The starting design was a 124-residue nanobody, modelled against the strands and adjoining loops of a putative auto-transporter adhesin head GIN domain-containing protein from Sphingomonadaceae. Every structure and every judgement of binding came from computational prediction, not from measurement.

Target sequence: MRSLLIALSALPLIACNGDATVGSKSGTVIEAQGSGNARTYSARDFARIELRGADDIEVSTGGDFSVRAEGDAEILDKLEIRIDGDRLIVGRKDRSGWNWGSDDDGDVRILVSMPAIRSGTLAGSGDLTINRTQGDFDGELAGSGDMTVGILQGGRGAFSLAGSGTIAASGQIDRIDLSIAGSGNFDAPGLNAGAADINIAGSGDVRALVNGDASVSILGSGDVDLGANARCKVSKMGSGEVRCGNVS

Starting nanobody: EVQLVESGGGLVQPGGSLRLSCAASGFTSSIRIVGWFRQAPGQEREFVALILMISGNTDYSDSAKGRFTISRDNAKNTVYLQMNSLKPEDTGVYFCAALISRKGLPPTTPALYWGQGTQVTVSS

Residues were numbered sequentially along each chain, not by an antibody scheme. The nanobody's CDR2 loop lay against target Glu58, Ser60, Asn131 and Arg132. Binder Arg32 in CDR1 and Lys103 in CDR3 formed salt bridges with an acidic patch comprising target Asp56, Asp107 and Asp127. Also in CDR3, Leu99 rested on target Thr148 and Leu112 on target Pro189, while framework Phe37 and Phe47 covered target Ile151.

The substitution Leu50Phe, in the binder's CDR2, was expected to reduce affinity sharply relative to the starting design. The leucine had rested against target Asn131, whereas the variant could not be placed reliably on the target. The larger ring may have been hard to accommodate.

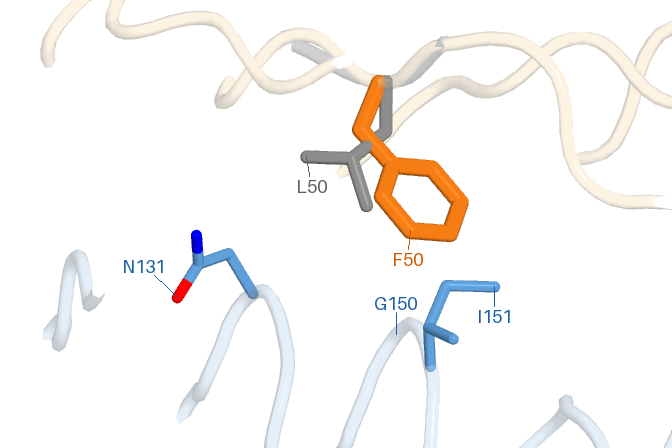
Leu50Phe overlaid on the earlier pose, with the old side chain gray, the new one orange, and target Asn131, Gly150 and Ile151 blue. The close-ups each come from a single predicted structure, whose polar contacts are dashed; a bond that most other predictions lack is treated as absent in the text.

Arg32Glu/Pro110Arg/Ala111Tyr was predicted to be severely damaging, leaving the starting design as the running best. Binder Arg32 had paired with target Asp127, and in CDR3, Ala111 had made a backbone hydrogen bond to target Asp187, which Pro110 only grazed. No dependable pose emerged. Placing glutamate beside an aspartate plausibly caused repulsion, although that substitution was not isolated.

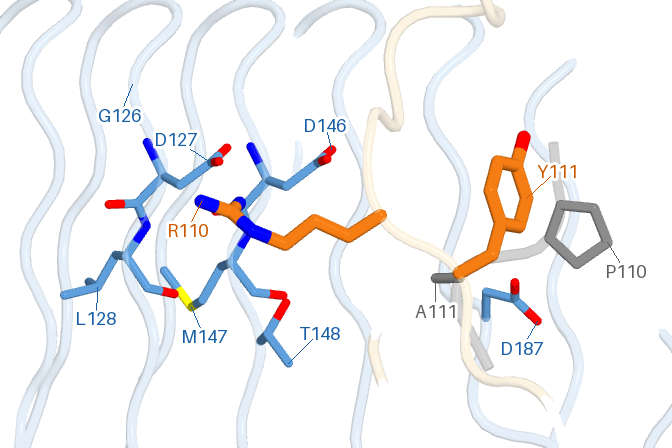
Pro110Arg and Ala111Tyr overlaid on the earlier pose, with target Asp127, Asp146, Thr148 and Asp187.

Met53Asn/Gly104Tyr was expected to enhance affinity and became the running best. Position 53 in CDR2 only brushed target Glu58 with either side chain. In CDR3, Tyr104 hydrogen-bonded to target Asp107 where glycine had made no stable contact, and binder Lys103 gained packing against target Asp127. These additions may have helped, but neither substitution could be credited alone.

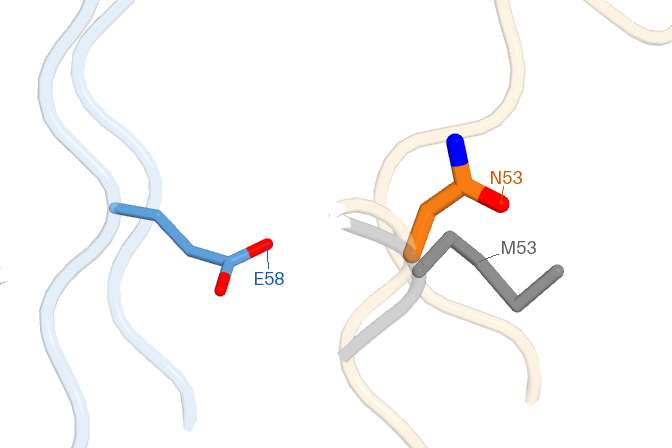
Met53Asn beside target Glu58.

With Tyr104Arg, predicted affinity was essentially unchanged, and tyrosine was kept. The hydrogen bond to target Asp107 disappeared, and arginine found no lasting partner despite its complementary charge. That bond therefore seemed to contribute little.

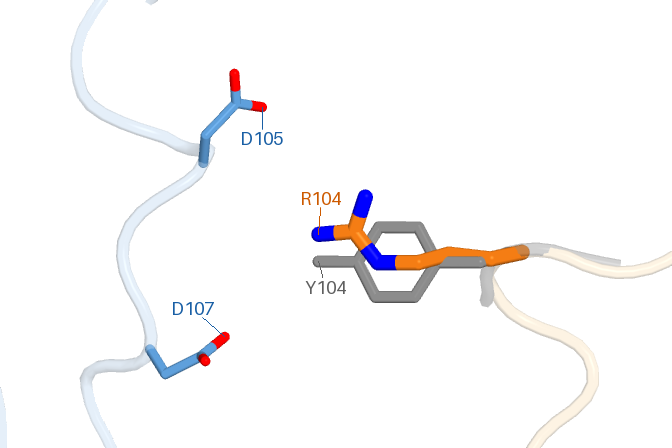
Tyr104Arg with target Asp105 and Asp107.

Leu99Phe, in CDR3, was predicted to be advantageous and was carried forward. Leucine had contacted target Thr148, whereas the ring also reached Gly150, Ala168 and Ala169. In the framework, Phe37 gained contact with target Ser170, and Glu44 with target Asn192 and Asn211. The small residues on these target strands probably left a shallow surface that a broad aromatic ring covered more fully.

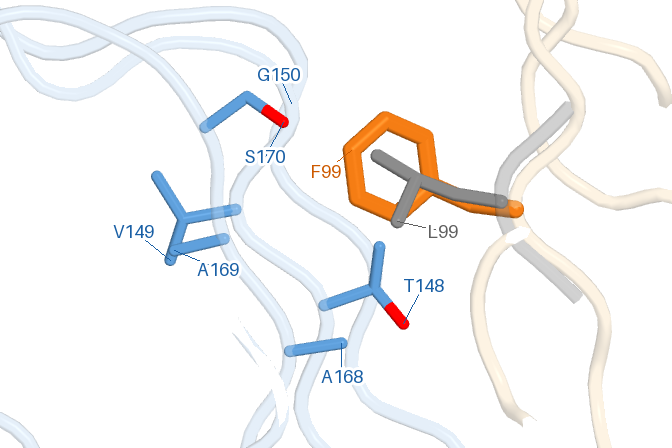
Leu99Phe with target Thr148, Gly150, Ala168, Ala169 and Ser170.

For Leu50Pro/Tyr104Leu, a large loss of affinity was expected against the new running best. The substitutions replaced side chains that had contacted target Asn131 and Asp107, and the variant had no reliable binding pose. Proline, which restricts the backbone and lacks an amide hydrogen, may have distorted the start of CDR2, though its effect was not tested separately.

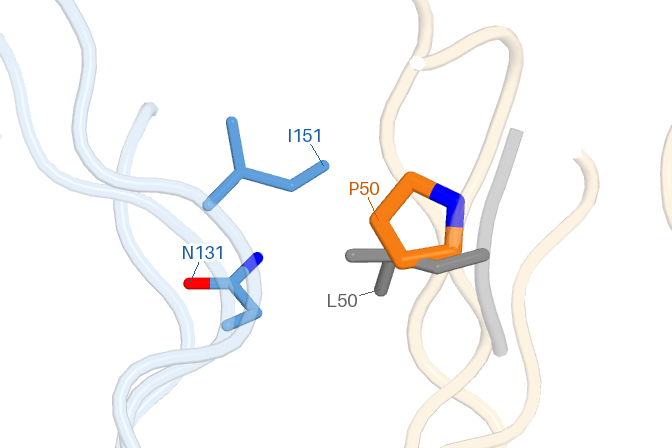
Leu50Pro with target Asn131 and Ile151.

Thr28Val/Asn53Met/Leu112Phe was expected to enhance affinity, and all three substitutions entered the running best. Position 28 in CDR1 still made no stable contact, and the restored Met53 remained marginal to target Glu58. Binder Phe112 lay on target Pro189, as leucine had, while Ile54 and Arg102 lost packing against target Leu111 and Thr166, respectively. Aromatic rings often stack well on proline, but the contacts alone did not explain the gain.

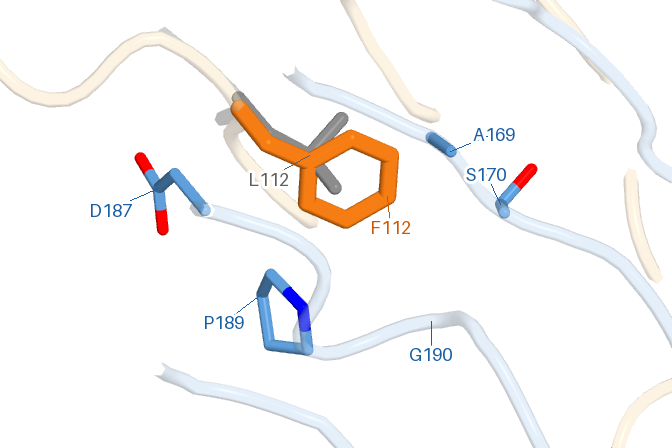
Leu112Phe with target Ser170, Asp187, Pro189 and Gly190.

Leu50Phe, introduced into this updated background, was predicted to be damaging and was not retained. This time a pose was obtained, in which the ring contacted target Gly150 and Ile151 instead of Asn131. Together with the earlier result, this suggested that leucine's size and shape suited the site better.

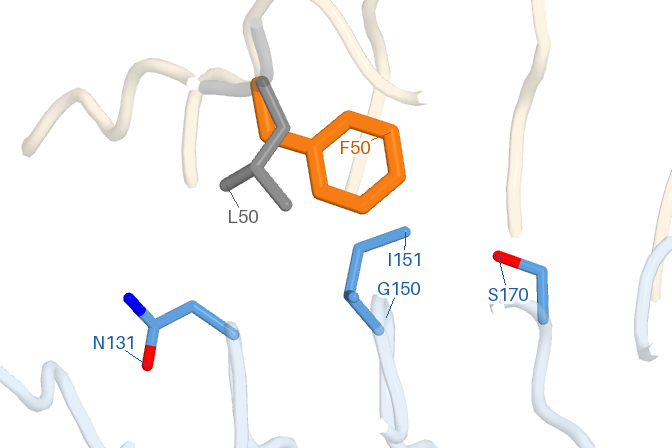
Leu50Phe with target Asn131, Gly150, Ile151 and Ser170.

Ile54Leu/Tyr104Gly was predicted to be tolerated, without displacing the running best. In CDR2, Leu54 preserved the backbone hydrogen bond and packing with target Glu58 but lost contact with target Arg109. Glycine gave up the bond to target Asp107, and binder Arg102 regained packing on target Thr166. The tyrosine again appeared dispensable.

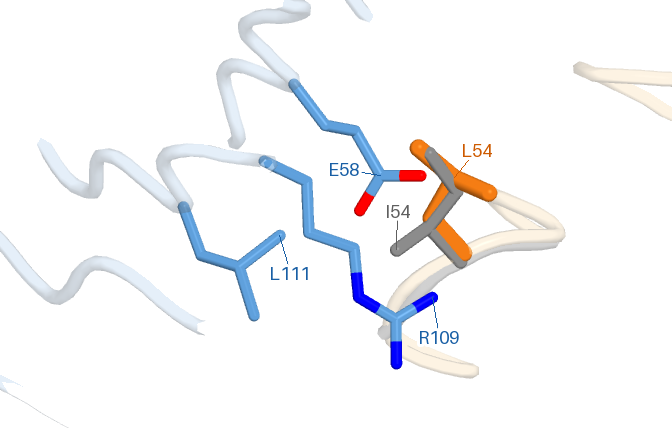
Ile54Leu with target Glu58, Arg109 and Leu111.

Ile54Arg/Phe99Leu was expected to reduce affinity. Binder Arg54 formed a salt bridge with target Asp56 but also brought its positive charge close to target Arg109. Binder Leu99 kept contact with target Thr148, Ala168 and Ala169 while losing Gly150 and Ser170. Repulsion and reduced coverage could both have contributed, the latter agreeing with the earlier single substitution at position 99.

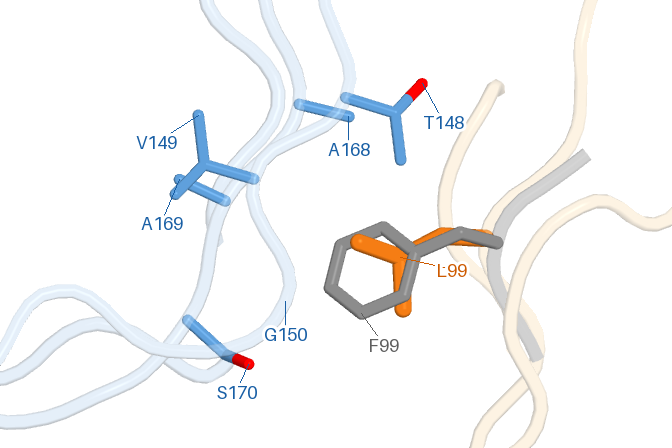
Phe99Leu with target Thr148, Gly150, Ala168, Ala169 and Ser170.

The variant Ser55Glu/Tyr104Phe/Pro110Thr was predicted to be highly damaging. Binder Ser55 had hydrogen-bonded to target Glu58 through both backbone and side chain, Tyr104 had bonded to target Asp107, and Pro110 had only skimmed target Asp187. A glutamate facing Glu58 was a plausible source of repulsion, but with no trustworthy pose and several substitutions, the cause remained uncertain.

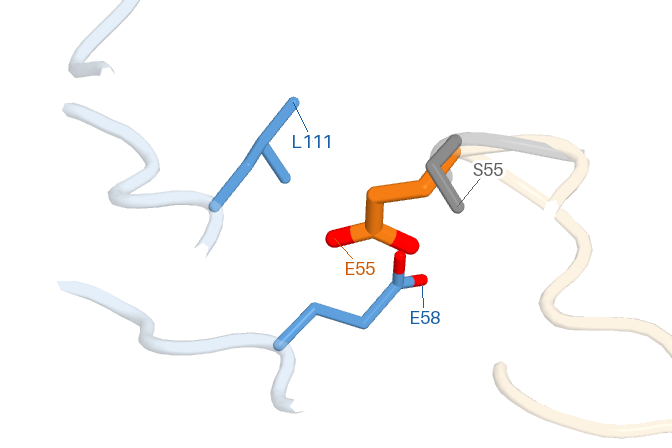
Ser55Glu overlaid on the earlier pose, with target Glu58 and Leu111.

Ser101Arg/Lys103Phe, both in CDR3, reduced the expected affinity. Arginine replaced serine's hydrogen bond to target Asp127 with salt bridges to target Asp56 and Asp146. Phenylalanine settled against target Ser125 and Ser144, giving up lysine's salt bridges to Asp56 and Asp107. Binder Arg102 also lost its salt bridge to target Asp146, so the new pairings apparently did not compensate for the disrupted network.

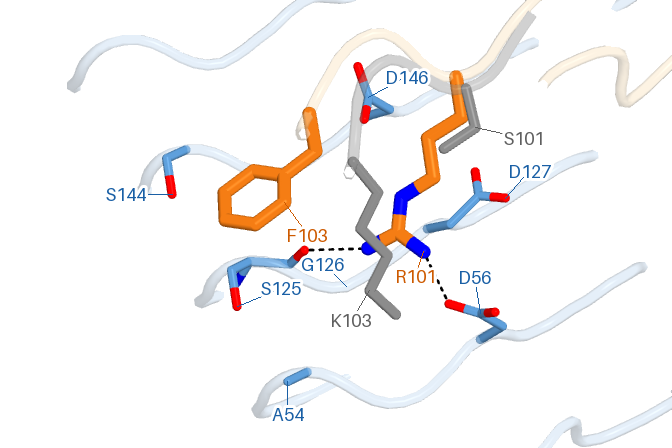
Lys103Phe and Ser101Arg with target Asp56, Ser125, Asp127, Ser144 and Asp146.

Leu50Ile/Ser101Lys was predicted to be damaging, and the running best stood. Binder Ile50 kept contact with target Asn131 and added Ile151. Binder Lys101 paired with target Asp56 instead of hydrogen-bonding to Asp127, while binder Lys103 lost its links to target Asp56 and Ala54. A long cation at position 101 may have competed with its neighbour, although a cost from isoleucine could not be excluded.

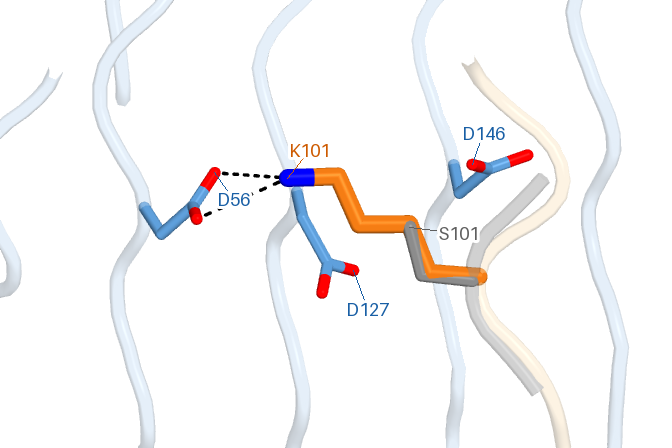
Ser101Lys with target Asp56, Asp127 and Asp146.

On its own, Phe112Lys was expected to reduce affinity. Lysine hydrogen-bonded to target Ser170 but no longer covered Pro189, and framework Phe37 and Glu44 lost packing against target Ser170 and Asn192, respectively. Nonpolar contact with the proline thus seemed more valuable than the new polar bond.

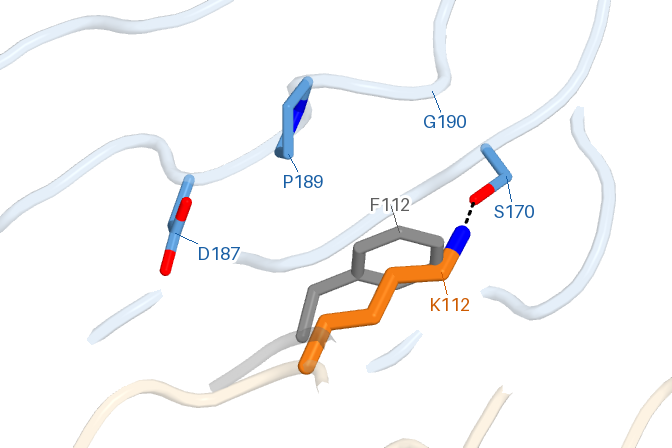
Phe112Lys with target Ser170, Asp187, Pro189 and Gly190.

Lys103Arg was predicted to be tolerated, with no clear gain, so lysine stayed. Arginine reproduced the salt bridges to target Asp56 and Asp107 and the hydrogen bond to the backbone of target Ala54, although binder Arg102 lost its salt bridge to target Asp146. Either long cation appeared to suit this acidic site.

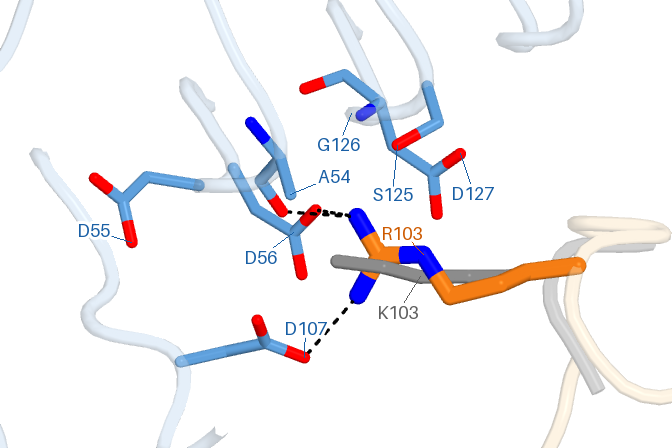
Lys103Arg with target Ala54, Asp56, Asp107 and Asp127.

For Ile54Arg/Asn57Tyr/Arg102Val, affinity was expected to fall below that of the running best. Binder Arg54 again paired with target Asp56 while approaching the like-charged Arg109, and both it and binder Ser55 lost their backbone bonds to target Glu58. Tyrosine engaged target Ser60 and Thr61 more closely than asparagine had, but valine could not retain arginine's salt bridge to target Asp146 or its hydrogen bond to Thr166. The losses probably outweighed the gains.

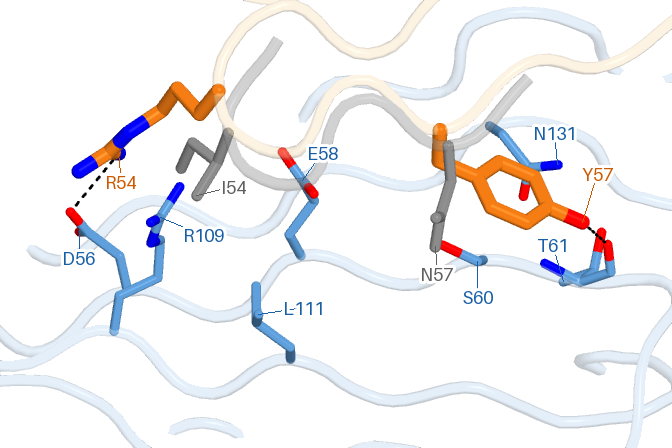
Ile54Arg and Asn57Tyr with target Asp56, Glu58, Ser60, Thr61 and Arg109.

Ile54Tyr/Ile100Pro/Ser101His was predicted to be severely damaging. Binder Tyr54 left target Glu58 and bonded to Glu70. In CDR3, Pro100 lost isoleucine's faint contact with target Asp146, while His101 kept a hydrogen bond to target Asp127. Binder Arg32, however, lost its salt bridge to that aspartate. Weaker CDR2 anchoring or a proline-induced change in CDR3 could have been responsible.

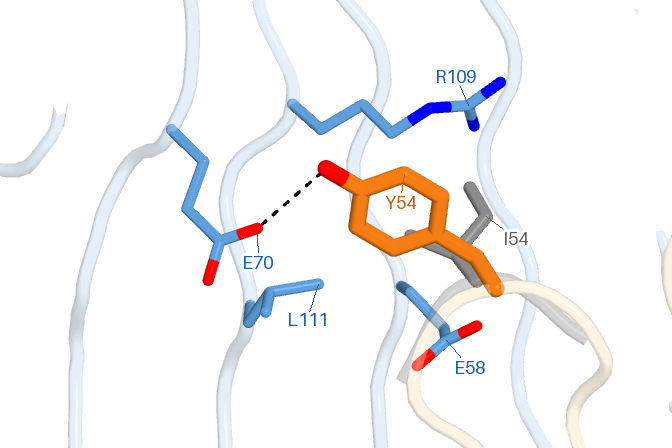
Ile54Tyr with target Glu58, Glu70, Arg109 and Leu111.

The best design overall carried Thr28Val/Leu99Phe/Gly104Tyr/Leu112Phe relative to the start. Its interface was modelled with confidence, and its predicted binding was far better than that of the starting nanobody.

Final nanobody: EVQLVESGGGLVQPGGSLRLSCAASGFVSSIRIVGWFRQAPGQEREFVALILMISGNTDYSDSAKGRFTISRDNAKNTVYLQMNSLKPEDTGVYFCAAFISRKYLPPTTPAFYWGQGTQVTVSS

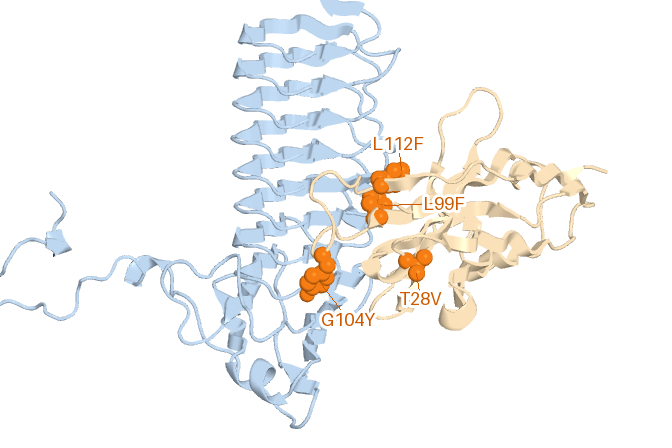
The final complex, with the target pale blue, the binder pale orange, and side chains that differ from the start as orange spheres.

Taken together, the predictions favored a binder with aromatic packing on either side of a polar CDR3 segment. Phenylalanine at binder position 99, spread over target Thr148, Gly150 and Ala168 to Ser170, was the only gain traced to a single substitution. Phenylalanine was also preferred to lysine at position 112, over target Pro189. Between them, the favored arrangement was a small hydrogen-bonding serine at 101, arginine at 102 and either lysine or arginine at 103, which together with binder Arg32 met the target's aspartates. Position 104 appeared permissive, and Val28 had no demonstrated role.

In CDR2, the predictions favored leucine at 50, isoleucine or leucine at 54, and serine at 55, preserving the backbone bonds to target Glu58, while framework Phe37 and Phe47, never varied, covered target Ile151. They disfavored phenylalanine at 50. On the weaker evidence of combined substitutions, they also argued against acidic residues at 32 or 55, long cations at 54 or 101, loss of positive charge at 102 or 103, and proline at 50 or 100.